Interviewer: Which surface does the binder cover? Our target is a proteinase inhibitor I42 chagasin domain-containing protein from Chloroflexota, and the binder is a nanobody.

Target: MPGSVWRITSPKANETLDGVLPIVGTADFRPEDVQFYKFELGMPRADNPNEFDWVTLGETRNTPVINGQMEWLYANGLPPGTYILRLILVQWDGNYVGQPYEVAFTIAR

Starting design: QVQLQESGGGLVQAGGSLRLSCAASGSIVSKAVTTWYRQAPGKQREWVATMLNEEYMLYASSVEGRFTLSRDNAKNTVYLQMNSLKPEDTAVYYCNLVYKGVEYWGQGTQVTVSS

The two are predicted to dock like this:
Amino acid sequence: MPGSVWRITSPKANETLDGVLPIVGTADFRPEDVQFYKFELGMPRADNPNEFDWVTLGETRNTPVINGQMEWLYANGLPPGTYILRLILVQWDGNYVGQPYEVAFTIAR
Amino acid sequence: QVQLQESGGGLVQAGGSLRLSCAASGSIVSKAVTTWYRQAPGKQREWVATMLNEEYMLYASSVEGRFTLSRDNAKNTVYLQMNSLKPEDTAVYYCNLVYKGVEYWGQGTQVTVSS
């Protein structure tokens, strides 16, 4: 969709995370174009670290945000590994706007 | 001001079973991430299991296949069913719940597995 902007500003790519963290960034869109945005967490597969199981994180939201908190990341409940956090804008027909915005992060023990 | 209360601990023989409960004082269990930890004397707190949502549960390798998470949203309670218990499962078990960026902890419940 022309004019839609979506990105994650925090956490930053390839950070090692712990605790309960705000997800900060931008999901700027026209409500007539975008039904909601959501976050998904890519859970690494033990037998193939290049494959991920995608789990919806938190709730869907429909109010645009510019440089603000959009959701919570609960890193303290995740076992060690490399995960992907992604931001998705979903249109009224169910299709995605462009490509998800992705940030990889690590949980260390 | 949500409060968590663990229960269901006790003394059990190896090979036995216990079911731990974590009851919340508010209607937040269906929307929260719930994690069980345990701590044996002289050891660091150890992650046991996490319920990310009603469809996705994670288990430590030491308990996978023996422990099962479940919840009852009407009772605002999460359960940890512990089967085939071993002496190394002896610990205080803590329920952790995260909702809207706030982390809640119970006081813990003692599990003792005799050989």

Designer: It covers a largely hydrophobic patch formed by target strand residues V20, M43, V55 and Y74, helical N76 and G77, and loop residue P79. The nanobody's CDR1 and CDR3 loops meet at target Y74, CDR2 lies over M43, and the framework reaches N76 and P79. Numbering runs sequentially along each chain, without an antibody scheme. All structures and binding outcomes here are computed predictions, not measurements.

Interviewer: The starting design is our reference until a candidate beats it. K31 in CDR1 grazes target E59, and N96 in CDR3 grazes target N76. Does K31F/N96K improve binding?

Designer: No, it makes predicted binding worse. No reliable pose emerges, so there are no new contacts to interpret. Removing a positive charge near target E59 may contribute, but either substitution could be responsible.

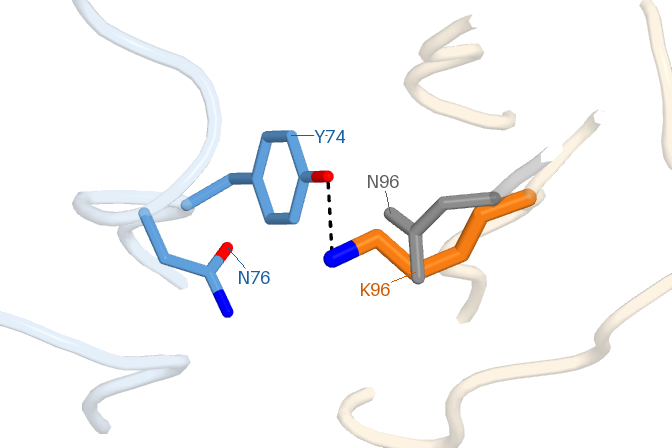
N96K beside target Y74 and N76, with the old side chain gray, the new one orange and target residues blue. These views use one predicted model apiece and draw its polar contacts as dashes; the text goes by what most predictions agree on, which may be fewer bonds.

Interviewer: In CDR3, N96 skims target N76, while G101 lightly touches target V20, W72 and Y74. How does N96Y/G101F affect the thermodynamic favourability of binding?

Designer: It drops sharply in the prediction, and the nanobody's placement becomes uncertain. There may be too little room for aromatic rings where these smaller residues sit.

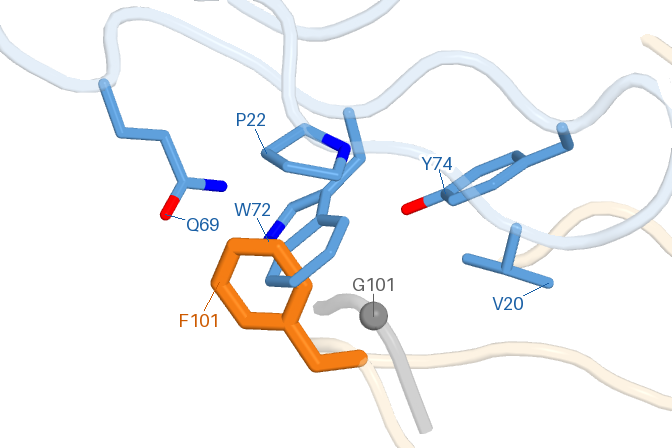
G101F laid onto the earlier design's pose, near target V20, W72 and Y74.

Interviewer: Also in CDR3, V98 rests against target V20 and Y74, and the K100 backbone hydrogen-bonds to that tyrosine. Is V98Y/K100W likely to hurt the interaction?

Designer: No, it is predicted to help, and this becomes the reference. Y98 keeps the valine's partners and adds target N76. W100 retains the backbone bond and lies against target R61 and W72. Binder N53 and G101 gain hydrogen bonds to the target's T56 backbone and Y74 respectively, while binder E103 loses its bond to target N76. The larger rings plausibly bury more surface, though neither can be credited alone.

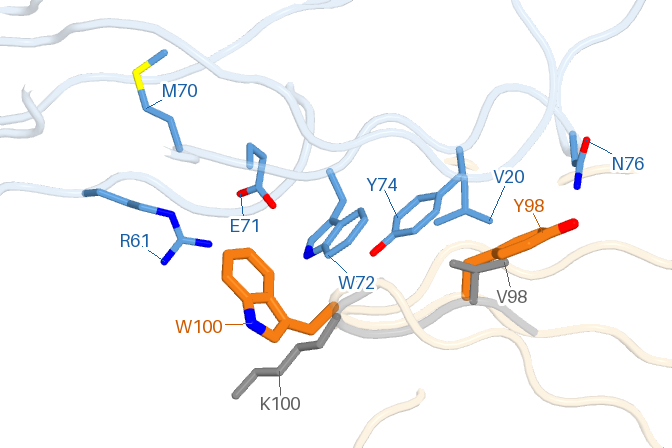
V98Y/K100W with target V20, R61, W72, Y74 and N76.

Interviewer: Y98 now contacts target V20, Y74 and N76, and E103, further along CDR3, only brushes that asparagine. Which way does binding move with Y98W/E103L?

Designer: Steeply downward, by the prediction. W98 touches the same residues as the tyrosine, and L103 finds no lasting partner. The contacts don't explain so large a loss.

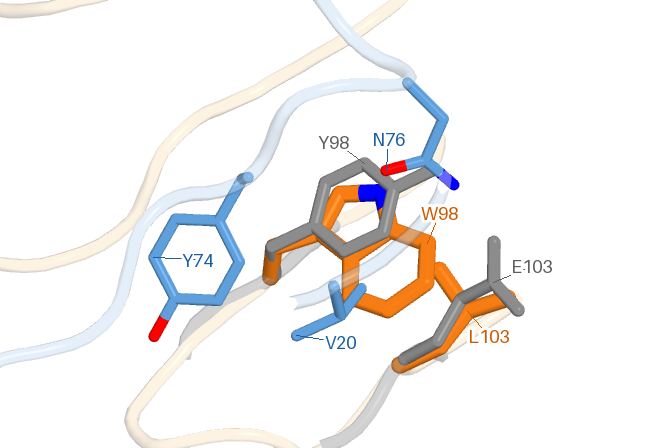
Y98W/E103L near target V20, Y74 and N76.

Interviewer: V33 in CDR1 leans on target Y74, and Y98 still meets target V20, Y74 and N76. Does V33W/Y98M improve or worsen binding?

Designer: It improves predicted binding, and both substitutions enter the reference. W33 reaches target L41, L57 and L78 as well as Y74. M98 holds target Y74 and N76, while binder E103 settles against target V20 and regains its bond to N76. Binder N53 loses its hydrogen bond. Tryptophan probably fills a hydrophobic hollow that valine cannot span, although the flexible methionine may also help.

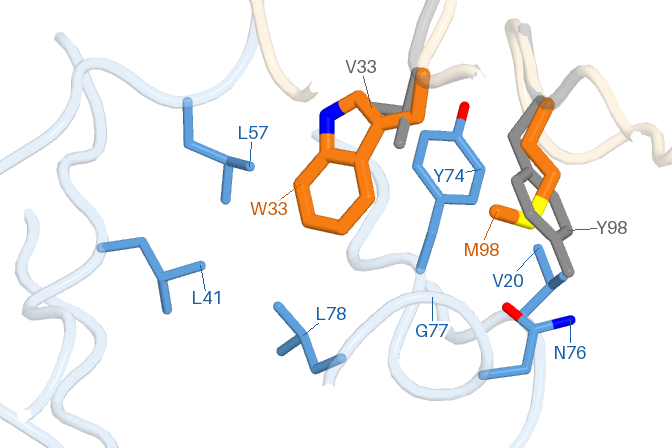
V33W/Y98M among target L41, L57, Y74, N76 and L78.

Interviewer: The G101 backbone bonds to target Y74, while E103 touches target V20 and bonds to N76. Does G101T/E103D improve binding?

Designer: No, predicted binding is much worse, with no dependable bound arrangement. Threonine may resist a backbone shape that glycine adopts easily, and the shorter aspartate may not reach target N76.

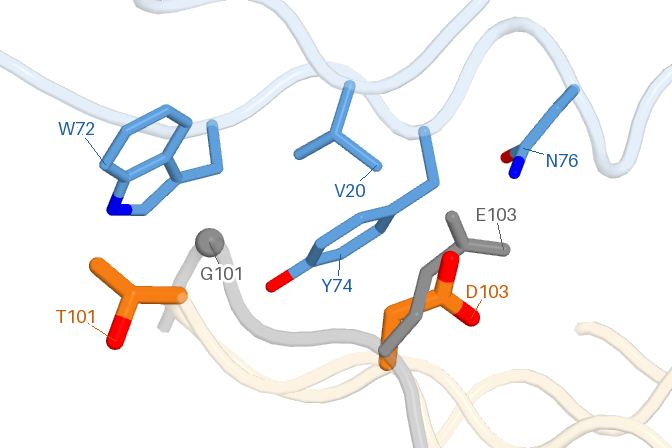
G101T/E103D beside target V20, W72, Y74 and N76.

Interviewer: In CDR2, T50 sits against target G77 and bonds to its backbone, while L52 contacts target M43. What does T50F/L52Y do to the favourability of binding?

Designer: Computed favourability falls a long way. F50 meets target M43 and L78. Y52 lies along target V55, T56 and L57, bonding to the T56 and G58 backbones. But the threonine's bond is gone, and binder L58, W100 and E103 lose their packing against target M43, R61 and V20 respectively. The added bulk seems to make local contacts at the expense of the wider fit.

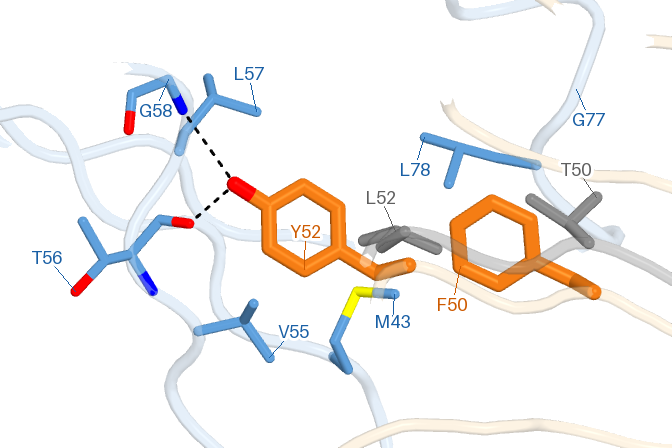
T50F/L52Y with target M43, V55, T56, L57, G58, G77 and L78.

Interviewer: Y99 in CDR3 grazes target E59 and Y74, and G101 makes its backbone bond to the latter. Could you tell me whether Y99L/G101Q is likely to hurt?

Designer: Yes, it is expected to hurt badly. L99 only skims target Y74, and Q101 touches target W72 but loses the backbone bond. Binder W33, W100 and E103 also shed contacts, suggesting that a change in this loop spreads across the interface.

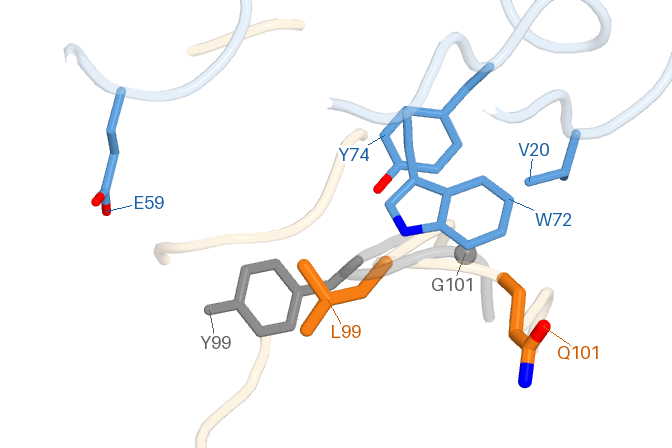
Y99L/G101Q near target V20, E59, W72 and Y74.

Interviewer: Y56 in CDR2 covers target M43, D53 and V55, and G101 bonds to target Y74. In which direction does Y56P/G101I take binding?

Designer: Far downward in the prediction, which gives no trustworthy pose. Proline cannot supply tyrosine's broad face, and both substitutions restrict the backbone, so either loop could be at fault.

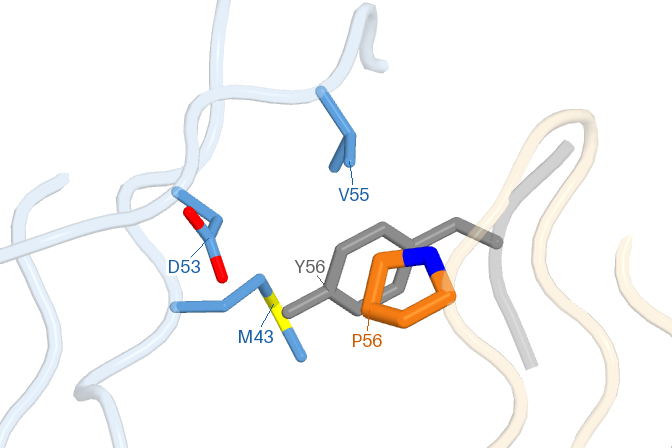
Y56P beside target M43, D53 and V55.

Interviewer: In this reference, K31 forms a salt bridge with target E59, L58 in CDR2 contacts target M43 and P79, and G101 bonds to target Y74. Is binding better or worse with K31E/L58R/G101L?

Designer: Much worse as modelled, and the docking is unresolved. Possible causes include repulsion from target E59, a charged arginine on a hydrophobic patch, and the loss of glycine.

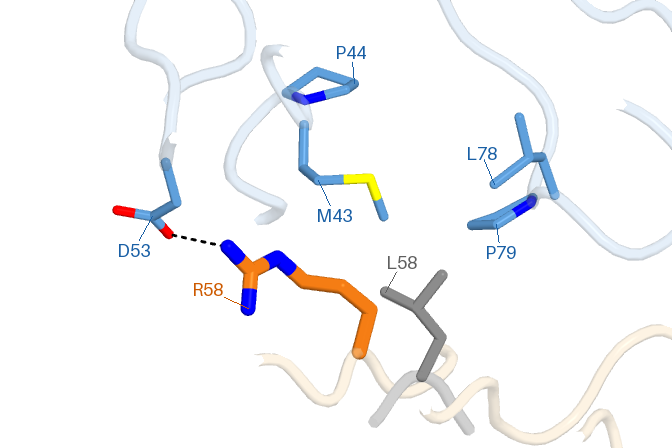
L58R near target M43, D53, L78 and P79.

Interviewer: Y56 covers target M43, D53 and V55, and M98 meets target Y74 and N76. W100 lies against target R61 and W72, with a backbone bond to Y74. Does Y56H/M98V/W100K improve binding?

Designer: No, it greatly weakens predicted binding. H56 keeps only target V55, V98 trades target N76 for V20, and K100 retains just the backbone bond. Binder G101 loses its bond, and W33 slips off target L41. Thinner packing in both CDR2 and CDR3 is a plausible cause.

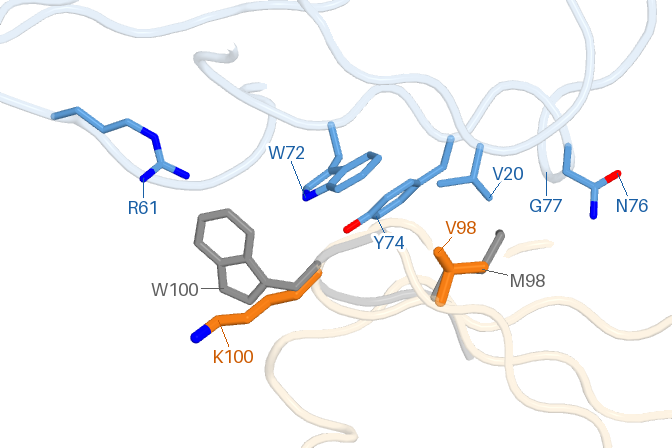
M98V/W100K with target V20, R61, W72, Y74 and N76.

Interviewer: Y56 and M98 have those same partners, and L58 spans target M43 and P79. How does favourability respond to Y56S/L58N/M98L?

Designer: It is computed to fall steeply. S56 touches only target V55, and N58 hardly reaches the leucine's partners. L98 keeps target Y74 and N76, but binder W33 and E103 lose some packing. Small polar residues probably leave target M43 poorly covered, though the branched leucine could matter too.

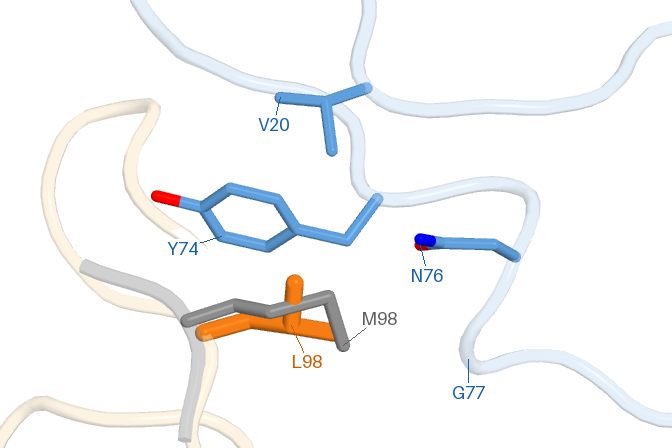
M98L beside target V20, Y74, N76 and G77.

Interviewer: L52 and L58 both rest on target M43, and L58 also on target P79. Is L52F/L58M likely to harm the interaction?

Designer: No, the predicted interaction stays about the same, so the reference stands. F52 meets target M43 and L78, M58 keeps only target P79, and binder E103 leaves target V20. These hydrophobic exchanges may simply balance out.

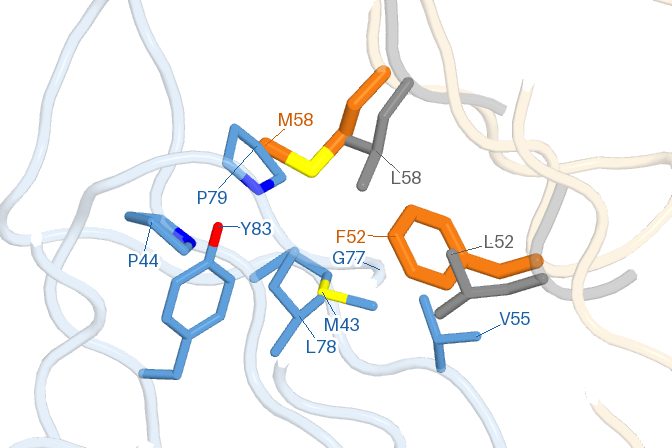
L52F/L58M with target M43, L78 and P79.

Interviewer: Take the same leucines on target M43 and P79, plus W100, which contacts target R61 and W72 and bonds to Y74. Which way does L52P/L58I/W100K move binding?

Designer: Upward: predicted binding improves, and this candidate becomes the reference. P52 touches target V55, I58 holds target P79, and K100 keeps the backbone bond without the tryptophan's packing. Binder N53 regains its bond to the target's T56 backbone. Proline may steady CDR2 in a suitable shape, but its effect isn't isolated. The ring at position 100 appears dispensable in this setting.

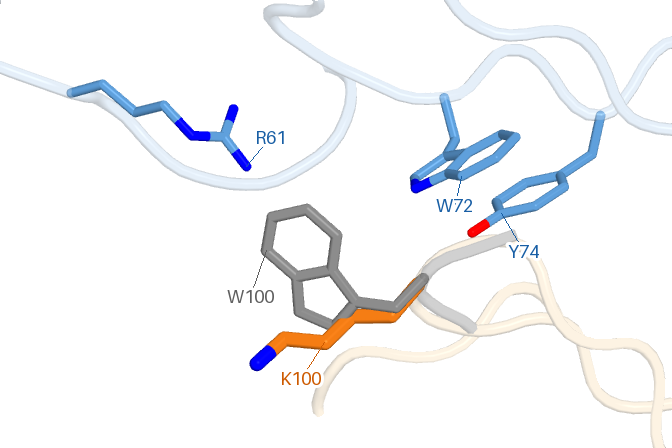
W100K beside target R61, W72 and Y74.

Interviewer: Y56 covers target M43, D53 and V55, and here hydrogen-bonds to that aspartate. G101 bonds to target Y74, and E103 engages target V20 and N76. Does Y56R/G101F/E103Q improve or worsen binding?

Designer: It worsens predicted binding severely, leaving no convincing pose. Arginine could in principle pair with target D53, but any such benefit seems outweighed by losing the tyrosine ring, the glycine or the glutamate.

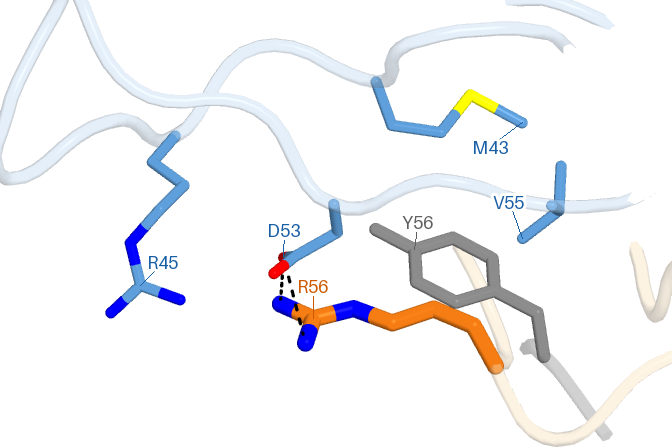
Y56R near target M43, R45, D53 and V55.

Interviewer: T35 in CDR1 just reaches target G77, and Y99 brushes target E59 and Y74. Does T35G/Y99T improve binding?

Designer: No, it's roughly neutral in the prediction, and neither substitution is kept. G35 has no stable contact, T99 grazes target Y74, and binder P52 picks up target M43. The original side chains probably contribute little to the interface.

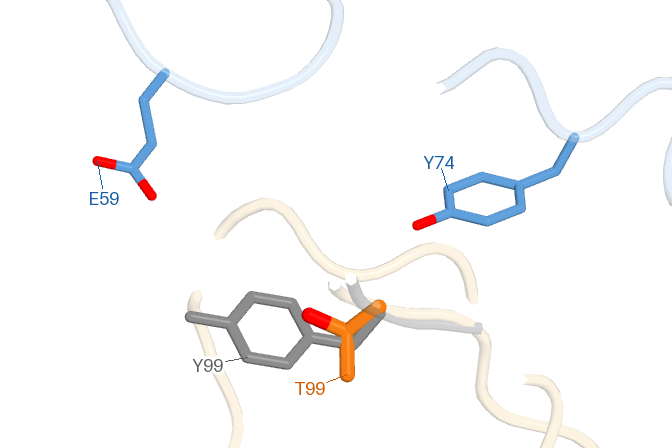
Y99T beside target E59 and Y74.

Interviewer: M98 rests against target Y74 and N76, and the K100 backbone bonds to that tyrosine. How is favourability affected by M98V/K100R?

Designer: Predicted favourability goes down sharply. V98 exchanges target N76 for V20, and the R100 backbone bonds to target W72 and Y74, but binder G101 loses its bond. That also happens in the earlier candidate containing M98V, so a longer side chain at 98 may help position the loop. An effect of arginine can't be excluded.

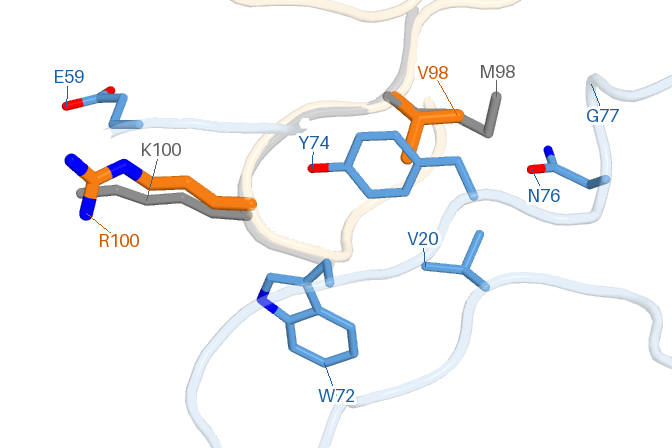
M98V/K100R with target V20, W72, Y74 and N76.

Interviewer: Which design comes out best overall?

Designer: The one carrying V33W/L52P/L58I/V98M relative to the start, with position 100 back at lysine. It is predicted to bind far better than the starting design, and its interface is modelled with confidence.

Final design: QVQLQESGGGLVQAGGSLRLSCAASGSIVSKAWTTWYRQAPGKQREWVATMPNEEYMIYASSVEGRFTLSRDNAKNTVYLQMNSLKPEDTAVYYCNLMYKGVEYWGQGTQVTVSS

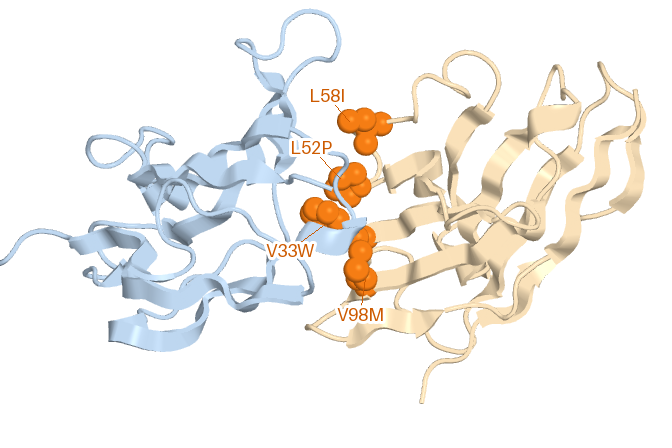
The final complex, with the target pale blue, the binder pale orange and side chains that differ from the start as orange spheres.

Interviewer: So what does this target want from a binder?

Designer: Every candidate combines substitutions, so individual preferences are inferences. The predictions favour a large aromatic at binder position 33, reaching target L41, L57, Y74 and L78, and tyrosine at 56, covering target M43, D53 and V55. They favour flexible methionine at 98 against target Y74 and N76, glycine at 101 for its backbone bond to target Y74, and glutamate at 103 to reach target N76. Nonpolar residues suit 52 and 58, with proline and isoleucine in the best combination, while lysine suffices at 100, where the backbone makes the bond.

Around these, the best design keeps K31 paired with target E59, W47 against target P79, and Y37, T50 and N53 bonded to the target backbone. The predictions argue against replacing binder G101 or Y56, since every candidate doing so fares far worse. They also discourage changing E103, returning to valine at 98, putting a strongly polar residue at 58, or crowding 50 and 52 with aromatic rings together.